Substitutions in an antibody Fv directed at a Paenibacillus HPr protein

The starting design is an antibody Fv, a pair of heavy and light variable domains, for which modelling finds no reliable placement on the target, an HPr family phosphocarrier protein from Paenibacillus. Everything said here about structures and binding comes from computation, not from measurement.

Target sequence: MEKQFTIKNPQGIHARPAGAIMKKATEYANAQIMLEFNGRKVSAKSITGVLTLGMKAGDIITVSAEGDQAAEAIDAVGAVLETVLD

Starting design: VH: QVQLVQSGAEVKKPGASVKVSCKASGYNFDDYPISWVRQAPGQGIEWMGWILGIHGMSNYAQKVQGRVTMTTDRSTSTAYMDLRSLRSDDTAVYYCARLEIFYDADSGSIFIMDVWGQGTTVTVSS VL: DVVMTQSPLSLPVTLGQPASISCRSSQSYVFLDGITLLNWFQQRPGQSPRRLIYKVSNRASGVPDRFSGSGSGTDFTLKISRVEAEDVGFYYCMQMTLESATFGGGTKVEIK

In silico complex, binder last:
């Protein structure tokens, strides 16, 4: 299952927001959570993977998950993607 | 095999600049940041920062911020470290190293400088 | 910034005997969720550093099991259970985040 989310951070996803995304994703230990943008698909639990997407304000990101609590995991990670962090 | 090959030794005067190159091979350059460190003669290792080739993201150590610029050329898989306004205490061996940071369910976040370049000696003397 | 202090600075050892290196950080540094990110590196004479231990106690691939790491909080230890001739060189502890990395001053291990 998957949903799309829009990046709200005006400065895009740098180290701090990437860490927040990874931290939220790791709360779902039994879910495989993926982020997809511009033909790259990476684990939300990998900070370097998240950074390689180069997400900027206004970009539309697909969050997908498989496993336990997949729907909750998608919504939780997506909420972090739409959070403004510095 | 994963390999980082650095440019040759440099001798510079105070006030000059130096640009050290680090050519990567054996992996997808876009997937891993390159970290830069230096080691002054008889001293320990000092971190200078990292750069991620895709999208140009970088983070510099506070001690060298303002004097260092890290860049990449993705078409040649090469990272560069440009240090300006050189002083005698910038004399060191400069290393690039591949940086991987990933989450492991049992170990948490893991920081790895797993592959290092051979080093570039920069000597700053009047 | 975190300061990493190693002791001893010089460690002469007899072949086949154990060696122990201490690393102390000026403050407890933790990454997300309280995980301590202490690493150990080996630098043989004339070579670049190589990774030995990550996350305090995990051996990197290809590192012999005579190397072990332990510790918590601000105090960490690298042990070599039986020193071999190839273990001569410098050993460094390091803590790293995406925003900074700090190395210890190093410990020279040599055969006496």
């Amino acid at each position: 299952m998957e949903k799309q989310f829009t990046i709200k951070n005006p400065q895009g996803i740098h180290a701090r927001p990437a860490g927040a995304i990874m931290k939220k994703a790791t709360e779902y230990a039994n879910a495989q959570i993926m982020l997809e943008f511009n033909g790259r698909k990476v684990s939300a639990k990998s900070i370097t993977g998240v950074l390689t997407l180069g997400m900027k304000a206004g970009d539309i990101i697909t969050v997908s998950a498989e496993g336990d609590q997949a729907a909750e995991a998608i919504d939780a990670v997506g909420a972090v993607l739409e959070t403004v962090l510095d | 095999q994963v390999q980082l090959v650095q440019s040759g030794a440099e001798v510079k005067k105070p006030g000059a600049s130096v640009k050290v190159s680090c050519k990567a091979s054996g992996y997808n350059f876009d997937d891993y940041p390159i970290s830069w460190v230096r080691q002054a003669p008889g001293q320990g290792i000092e971190w200078m920062g990292w750069i991620l080739g895709i999208h140009g993201m970088s983070n510099y150590a506070q001690k060298v911020q303002g004097r260092v610029t890290m860049t990449t050329d993705r078409s040649t898989s090469t990272a560069y470290m440009d240090l300006r306004s050189l002083r005698s205490d910038d004399t060191a061996v400069y290393y690039c190293a591949r940086l991987e940071i990933f989450y492991d369910a049992d170990s948490g976040s893991i920081f790895i400088m797993d592959v290092w370049g051979q080093g570039t000696t920069v000597t700053v003397s009047s | 910034d975190v300061v990493m202090t190693q002791s001893p600075l010089s460690l002469p050892v007899t072949l086949g005997q154990p060696a122990s290196i201490s690393c102390r950080s000026s403050q407890s540094y933790v990454f997300l969720d309280g995980i301590t990110l202490l690493n150990w590196f080996q630098q043989r004479p004339g070579q670049s550093p190589r990774r030995l231990i990550y996350k305090v106690s995990n051996r990197a691939s290809g590192v012999p099991d005579r190397f072990s790491g332990s510790g918590s909080g601000t105090d960490f230890t690298l042990k070599i259970s039986r020193v071999e001739a190839e273990d001569v060189g410098f050993y460094y502890c390091m803590q790293m985040t995406l925003e900074s990395a700090t190395f210890g001053g190093g410990t020279k291990v040599e055969i006496k």

Heavy-chain residues carry the prefix H: and light-chain residues L:, while target residues have none. Numbering runs sequentially along each chain and follows no antibody scheme.

1. The first round introduces L:D33L/L:L98S, and predicted binding is weaker than for the starting design. The substitutions remove a charge from CDR-L1 and a hydrophobic side chain from CDR-L3. Neither design docks reliably, so no contact can explain the difference, and the starting design is retained.

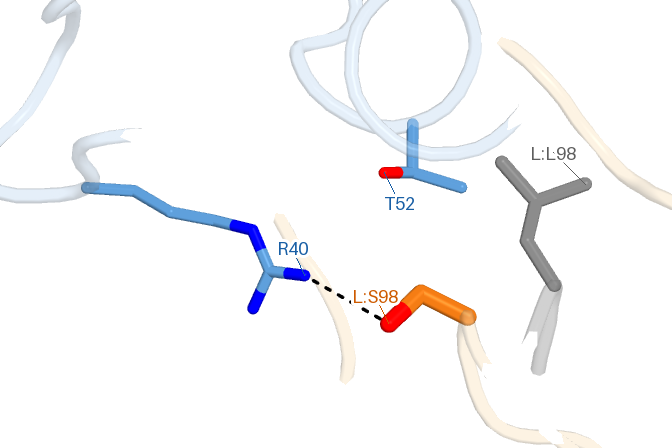
L:L98S near Arg40 and Thr52, with the old binder laid onto the new pose; in the close-ups the old side chain is gray, the new one orange and target residues blue. Only one of the repeated predictions is pictured each time, with dashes for its possible hydrogen bonds; only those that persist from model to model count as bonds in the text.

2. With H:H55N/H:I101D, predicted affinity increases greatly. The Fv now adopts a defined pose. H:Asn55 in CDR-H2 hydrogen-bonds to the backbone of Leu51. H:Asp101 in CDR-H3 hydrogen-bonds to Ser46 and Thr48 and to the backbone of Ile47 and Thr48, and also rests against Thr48. Here a target loop turns into a helix, whose exposed amides and nearby hydroxyls should suit a carboxylate. This round alone cannot apportion the credit, and both substitutions are carried forward.

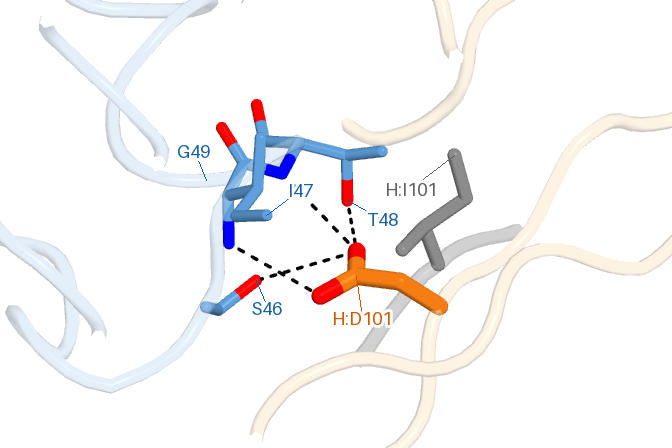
H:I101D beside Ser46, Ile47, Thr48 and Gly49.

3. H:I54Y/H:Y103N leaves predicted binding essentially unchanged. H:Tyr54 lies against Arg40 and Thr52 as the isoleucine did, whereas H:Asn103 gives up the tyrosine's packing on Thr26 and Lys45. H:Ser109 gains contact with Met22 and a hydrogen bond to the Ile47 backbone, which H:Asp101 no longer bonds to. The H:Asp31 salt bridge to Arg40 and the L:Phe31 contact with Ile47 also disappear. Gains and losses may cancel, and the pair is not kept.

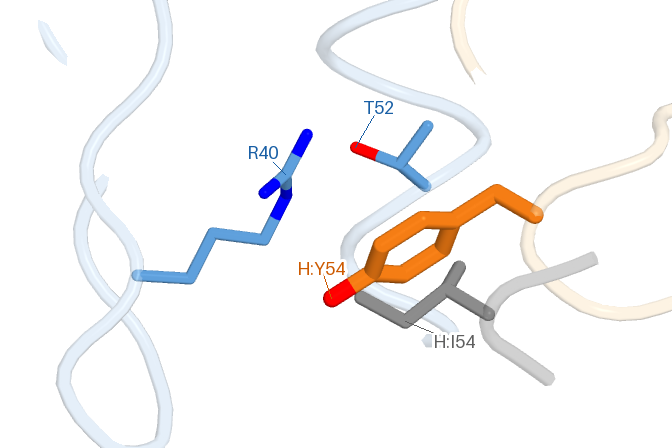
H:I54Y with Arg40 and Thr52.

4. Predicted affinity also stays about level with H:Y103M/L:F31L. The flexible H:Met103 lies along Lys45 and Ser46, where the tyrosine met Thr26 and Lys45. In CDR-L1, L:Leu31 fails to keep the phenylalanine's contact with Ile47, while H:Ser109 acquires a hydrogen bond to that residue's backbone. The design from round 2 remains the best so far.

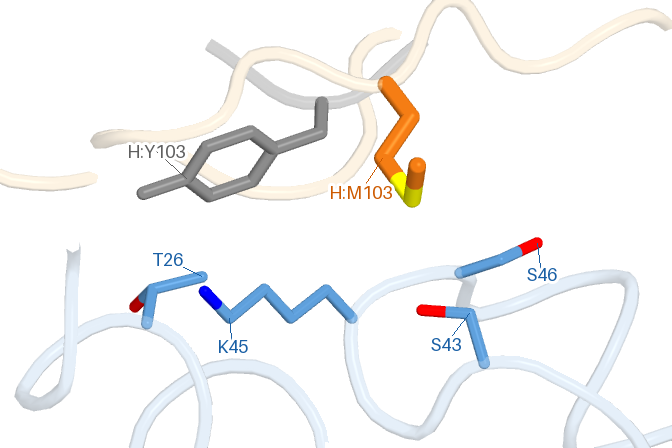
H:Y103M among Thr26, Ser43, Lys45 and Ser46.

5. The single substitution H:E100G gives stronger predicted binding. Neither side of the exchange involves a persistent target contact, so the effect is probably indirect: glycine may let CDR-H3 settle differently, and it removes a negative charge next to H:Asp101. H:Ser109 now packs against Ser46 and hydrogen-bonds to the Ile47 backbone, and H:Phe111 reaches Thr48. H:Pro33 leaves Thr48 and L:Phe31 leaves Ile47. This variant becomes the best design so far.

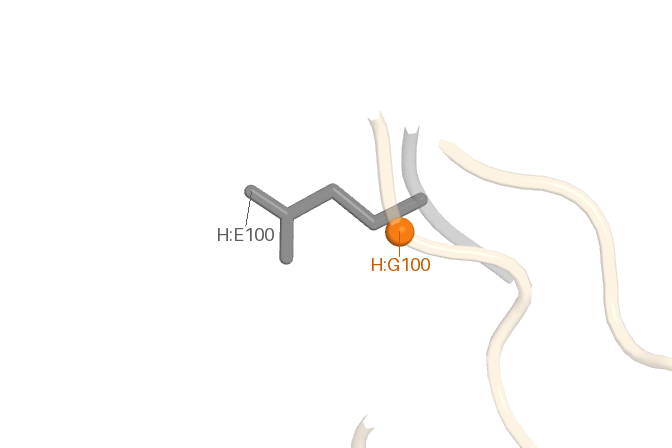
H:E100G, with no target residue near enough to be drawn.

6. L:L32S makes predicted binding much weaker. The CDR-L1 leucine covers Gly19, where the lack of a side chain leaves room on the target helix for a bulky nonpolar group. Serine only grazes Lys23, and H:Asp101 loses its hydrogen bond to the Thr48 backbone. The leucine therefore seems both to fill this space and to steady the wider interface, and it is retained.

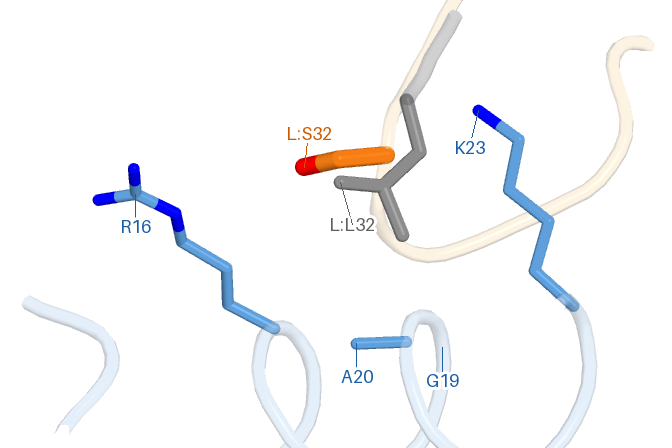
L:L32S facing Arg16, Gly19, Ala20 and Lys23.

7. Predicted affinity decreases sharply with H:D101F. The aspartate's hydrogen bonds to Ser46, Ile47 and Thr48 are beyond the chemistry of a phenyl ring, and the Fv no longer finds a dependable pose. A large nonpolar group would probably crowd the start of the helix and leave its donors without partners. The aspartate stays.

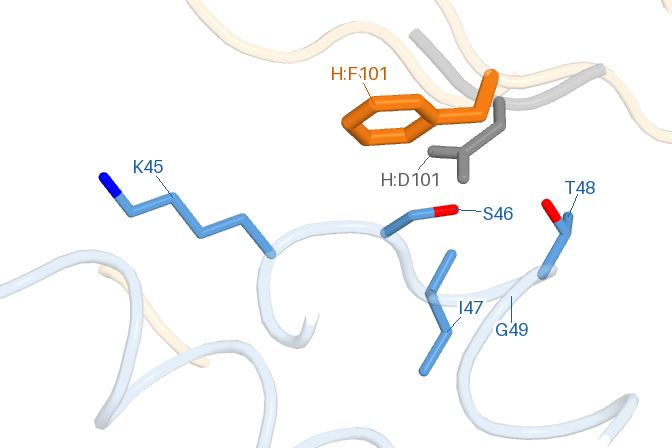
H:D101F laid onto the earlier design's pose, beside Lys45, Ser46, Ile47, Thr48 and Gly49.

8. For L:F31M, predicted binding is weaker. Neither residue touches the target consistently in this background, but the neighbouring L:Leu32 comes away from Gly19, while H:Pro33 regains Thr48. The phenylalanine may help to position the leucine, although L:F31L carried no net cost as part of the pair in round 4. The methionine is discarded.

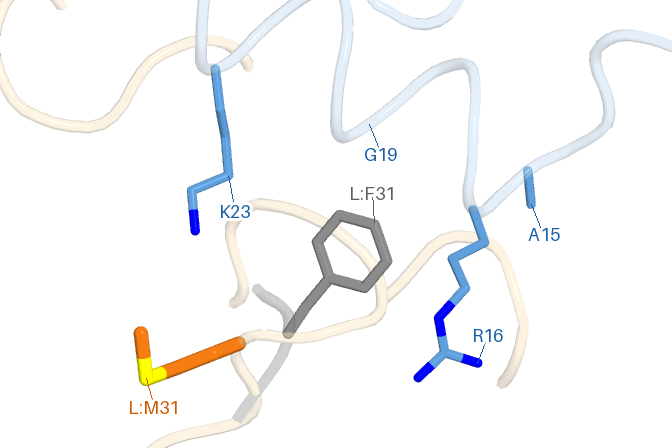
L:F31M near Ala15, Arg16, Gly19 and Lys23.

9. Under H:D104I/L:L98F, predicted affinity decreases. Position H:104 has no lasting contact as either aspartate or isoleucine. In CDR-L3, L:Leu98 packs against Ala15 and Ile47, whereas the larger phenylalanine keeps Ile47 but trades Ala15 for Gly19 and Met22. H:Tyr103 also loses Lys45. The ring may fit less well despite its reach, but either substitution could be responsible, and neither is kept.

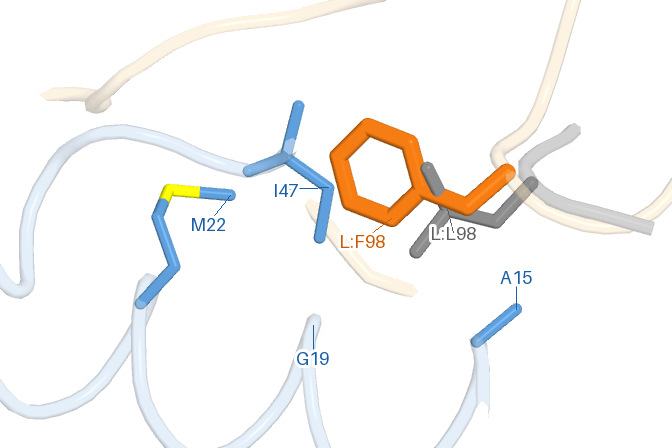
L:L98F among Ala15, Gly19, Met22 and Ile47.

10. H:D101I restores the starting residue, and predicted binding is far weaker. Isoleucine cannot replace the hydrogen bonds to the Ser46–Thr48 segment, and the defined pose vanishes even though H:Asn55 and H:Gly100 remain. This reversal isolates the aspartate as necessary here and suggests that it mattered greatly in round 2. The round 5 design stands.

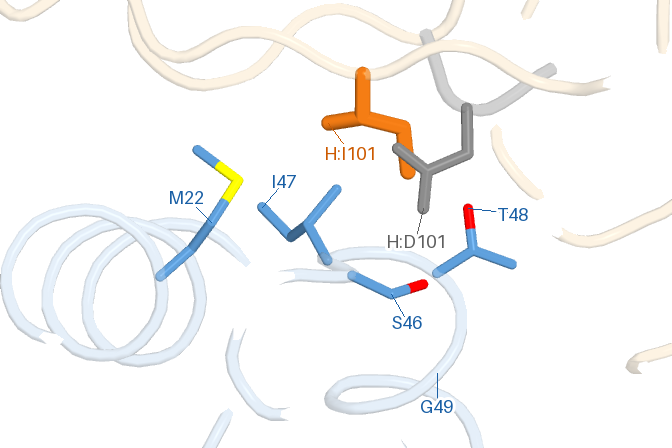
H:D101I with Met22, Ser46, Ile47, Thr48 and Gly49.

11. A large decrease in predicted affinity follows H:L52W/L:E99F. Beforehand, H:Leu52 in CDR-H2 sits against Leu51 and Thr52, and L:Glu99 in CDR-L3 against Ala15. With aromatic residues at both positions, the Fv cannot be placed reliably. Crowding at either site or loss of the glutamate's charge could be the cause, and the pair is dropped.

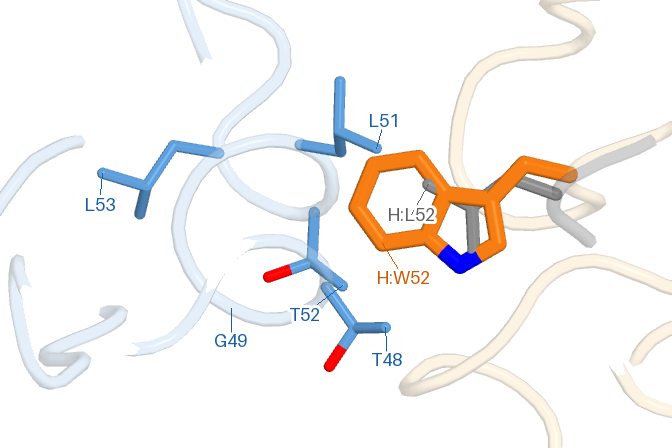
H:L52W laid onto the earlier design's pose, near Thr48, Leu51, Thr52 and Leu53.

12. H:I54L/H:Y103F results in weaker predicted binding. H:Leu54 preserves the packing on Arg40 and Thr52, but H:Phe103, which lacks only the tyrosine's hydroxyl, no longer holds against Lys45. That loss is a possible cause, though an uncertain one, since the round 3 variant lost the same contact at no net cost. The best design so far is unchanged.

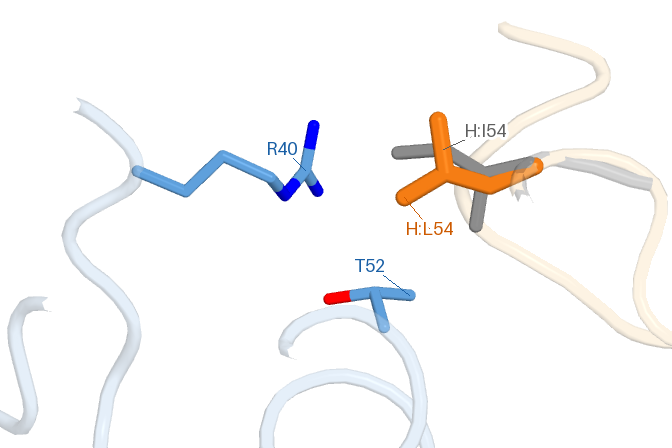
H:I54L with Arg40 and Thr52.

13. Predicted binding is much weaker with H:D101I/H:S109F. The pair removes the aspartate's hydrogen bonds together with H:Ser109, which lay against Ser46 and Ile47 and bonded to the Ile47 backbone. No credible pose remains. Since H:D101I does this on its own, little can be learned about the phenylalanine, and the variant is set aside.

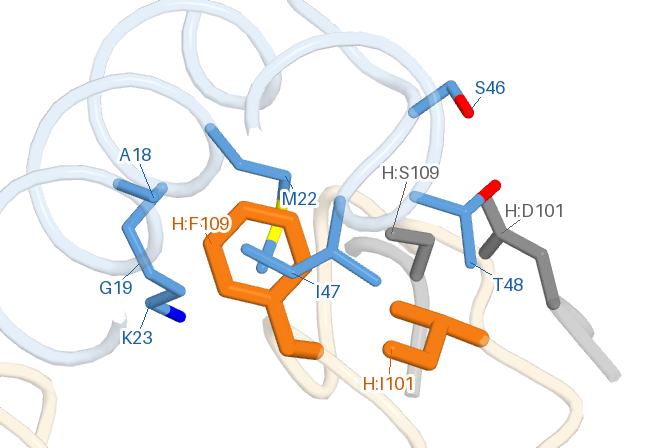
H:S109F and H:D101I laid onto the earlier design's pose, near Gly19, Met22, Lys23, Ser46, Ile47 and Thr48.

14. With H:D101I/H:S109Y, predicted affinity likewise decreases steeply. The same polar contacts around Ile47 are given up, and the placement is again unreliable. Tyrosine at H:109 evidently does not make up for the missing aspartate, and the round 5 design is retained.

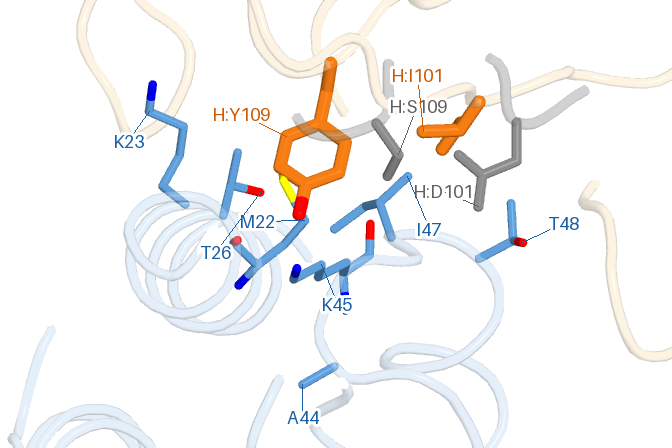
H:S109Y and H:D101I laid onto the earlier design's pose, near Met22, Lys23, Thr26, Lys45, Ile47 and Thr48.

15. H:S109Y/L:L98I produces stronger predicted binding. H:Tyr109 forgoes the serine's backbone hydrogen bond and its contact with Ser46, and packs on Met22 and Ile47. L:Ile98 keeps Ala15 and Ile47 and adds Leu51. Elsewhere, H:Pro33 meets Thr48, H:Trp50 meets Leu51 and H:Asp101 packs against Ser46, while H:Met57 leaves His14 and H:Phe111 leaves Ile47 and Thr48. Better coverage of the nonpolar patch around Ile47 is a plausible explanation, though the two contributions cannot be separated. Both are carried forward, and the contrast with round 14 shows how a poor partner can mask a usable substitution.

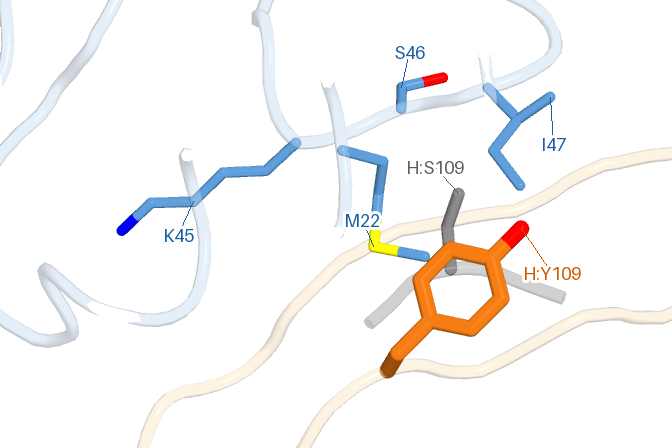
H:S109Y beside Met22, Lys45, Ser46 and Ile47.

16. Predicted affinity decreases greatly with H:Y103I alone. In the best design so far, the tyrosine spans Thr26, Ala29 and Lys45, and the shorter, branched isoleucine keeps only Lys45. H:Phe111 returns to Ile47 without compensating. The ring's reach probably matters in this background, although earlier designs accepted asparagine or methionine here alongside other substitutions. The tyrosine is retained.

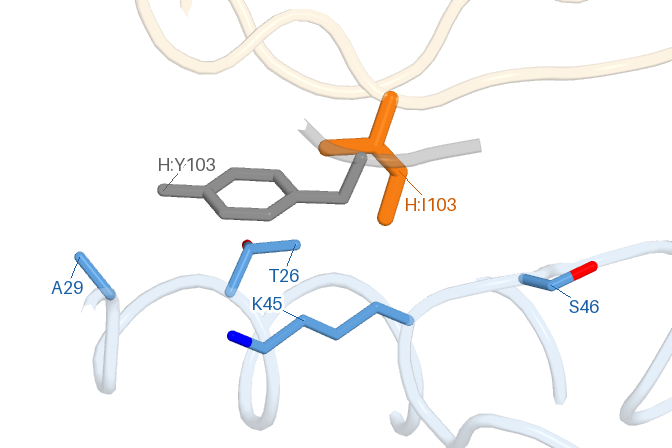
H:Y103I with Thr26, Ala29, Lys45 and Ser46.

17. H:D30S/H:D101S gives far weaker predicted binding. H:Asp30 in CDR-H1 merely brushes Arg40 and Thr52, whereas H:Asp101 is closely engaged with Ser46, Ile47 and Thr48, so the latter change more likely explains why the pose becomes uncertain. Serine is polar, but its short, neutral side chain probably cannot stand in for a carboxylate. Neither substitution is kept.

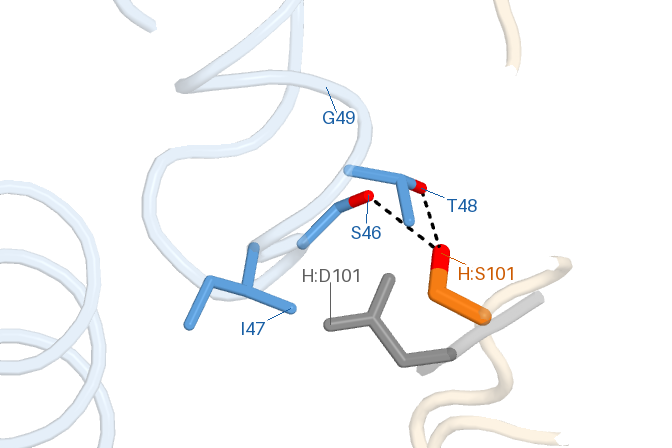
H:D101S beside Ser46, Ile47, Thr48 and Gly49.

18. For H:D101P/H:Y109G, the decrease in predicted affinity is again large. Proline offers no side-chain acceptor to the Ser46–Thr48 segment, glycine cannot cover Met22 and Ile47, and both may reshape CDR-H3. The Fv has no settled pose, as with every other replacement of H:Asp101, and the variant is discarded.

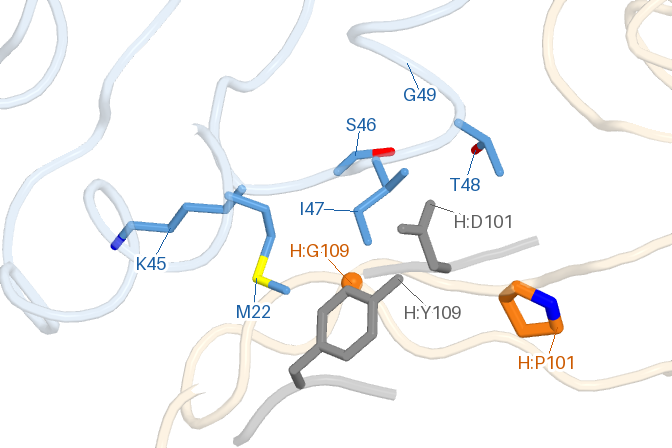
H:D101P and H:Y109G laid onto the earlier design's pose, near Met22, Lys45, Ser46, Ile47 and Thr48.

The best design overall is that of round 15, which carries H:H55N/H:E100G/H:I101D/H:S109Y/L:L98I. Its predicted binding is far stronger than that of the starting design, and its interface is modelled with confidence.

Final design: VH: QVQLVQSGAEVKKPGASVKVSCKASGYNFDDYPISWVRQAPGQGIEWMGWILGINGMSNYAQKVQGRVTMTTDRSTSTAYMDLRSLRSDDTAVYYCARLGDFYDADSGYIFIMDVWGQGTTVTVSS VL: DVVMTQSPLSLPVTLGQPASISCRSSQSYVFLDGITLLNWFQQRPGQSPRRLIYKVSNRASGVPDRFSGSGSGTDFTLKISRVEAEDVGFYYCMQMTIESATFGGGTKVEIK

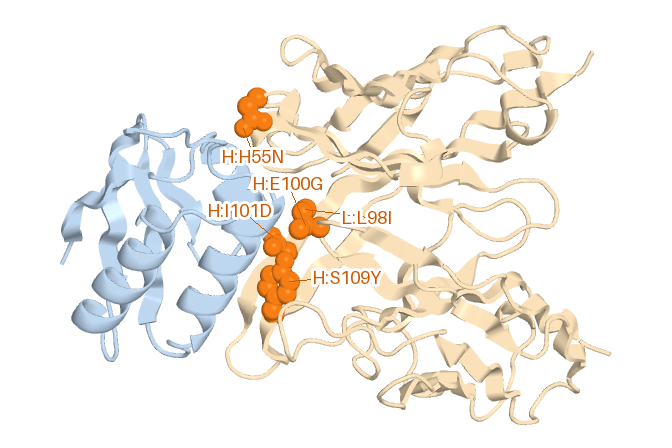
The whole final complex, with the target pale blue, the binder pale orange and the side chains that differ from the start as orange spheres.

The predictions favor, above all, a carboxylate at H:101 facing the hydroxyls and backbone amides of the Ser46–Thr48 segment. Around it they favor nonpolar cover for Ala15, Met22, Ile47 and Leu51, supplied by H:Tyr109, L:Ile98, L:Phe31, H:Trp50, H:Leu52 and H:Met57. They also favor leucine at L:32 over Gly19, tyrosine at H:103 reaching Thr26, Ala29 and Lys45, and glycine at H:100, which probably acts through loop shape or charge.

The final model adds a hydrogen bond from H:Asn55 to the Leu51 backbone and pairs the target's basic residues with acids: Arg40 with H:Asp31, Lys23 with L:Asp33 and Arg16 with L:Glu99. None of these is tested in isolation. At H:54, isoleucine, leucine and tyrosine all keep the same contacts.

The predictions argue most clearly against replacing H:Asp101, shrinking L:Leu32 to serine or putting isoleucine at H:103, and more mildly against methionine at L:31. Aromatic residues at H:52, L:98 and L:99 also warrant caution, although each fares poorly only as part of a pair.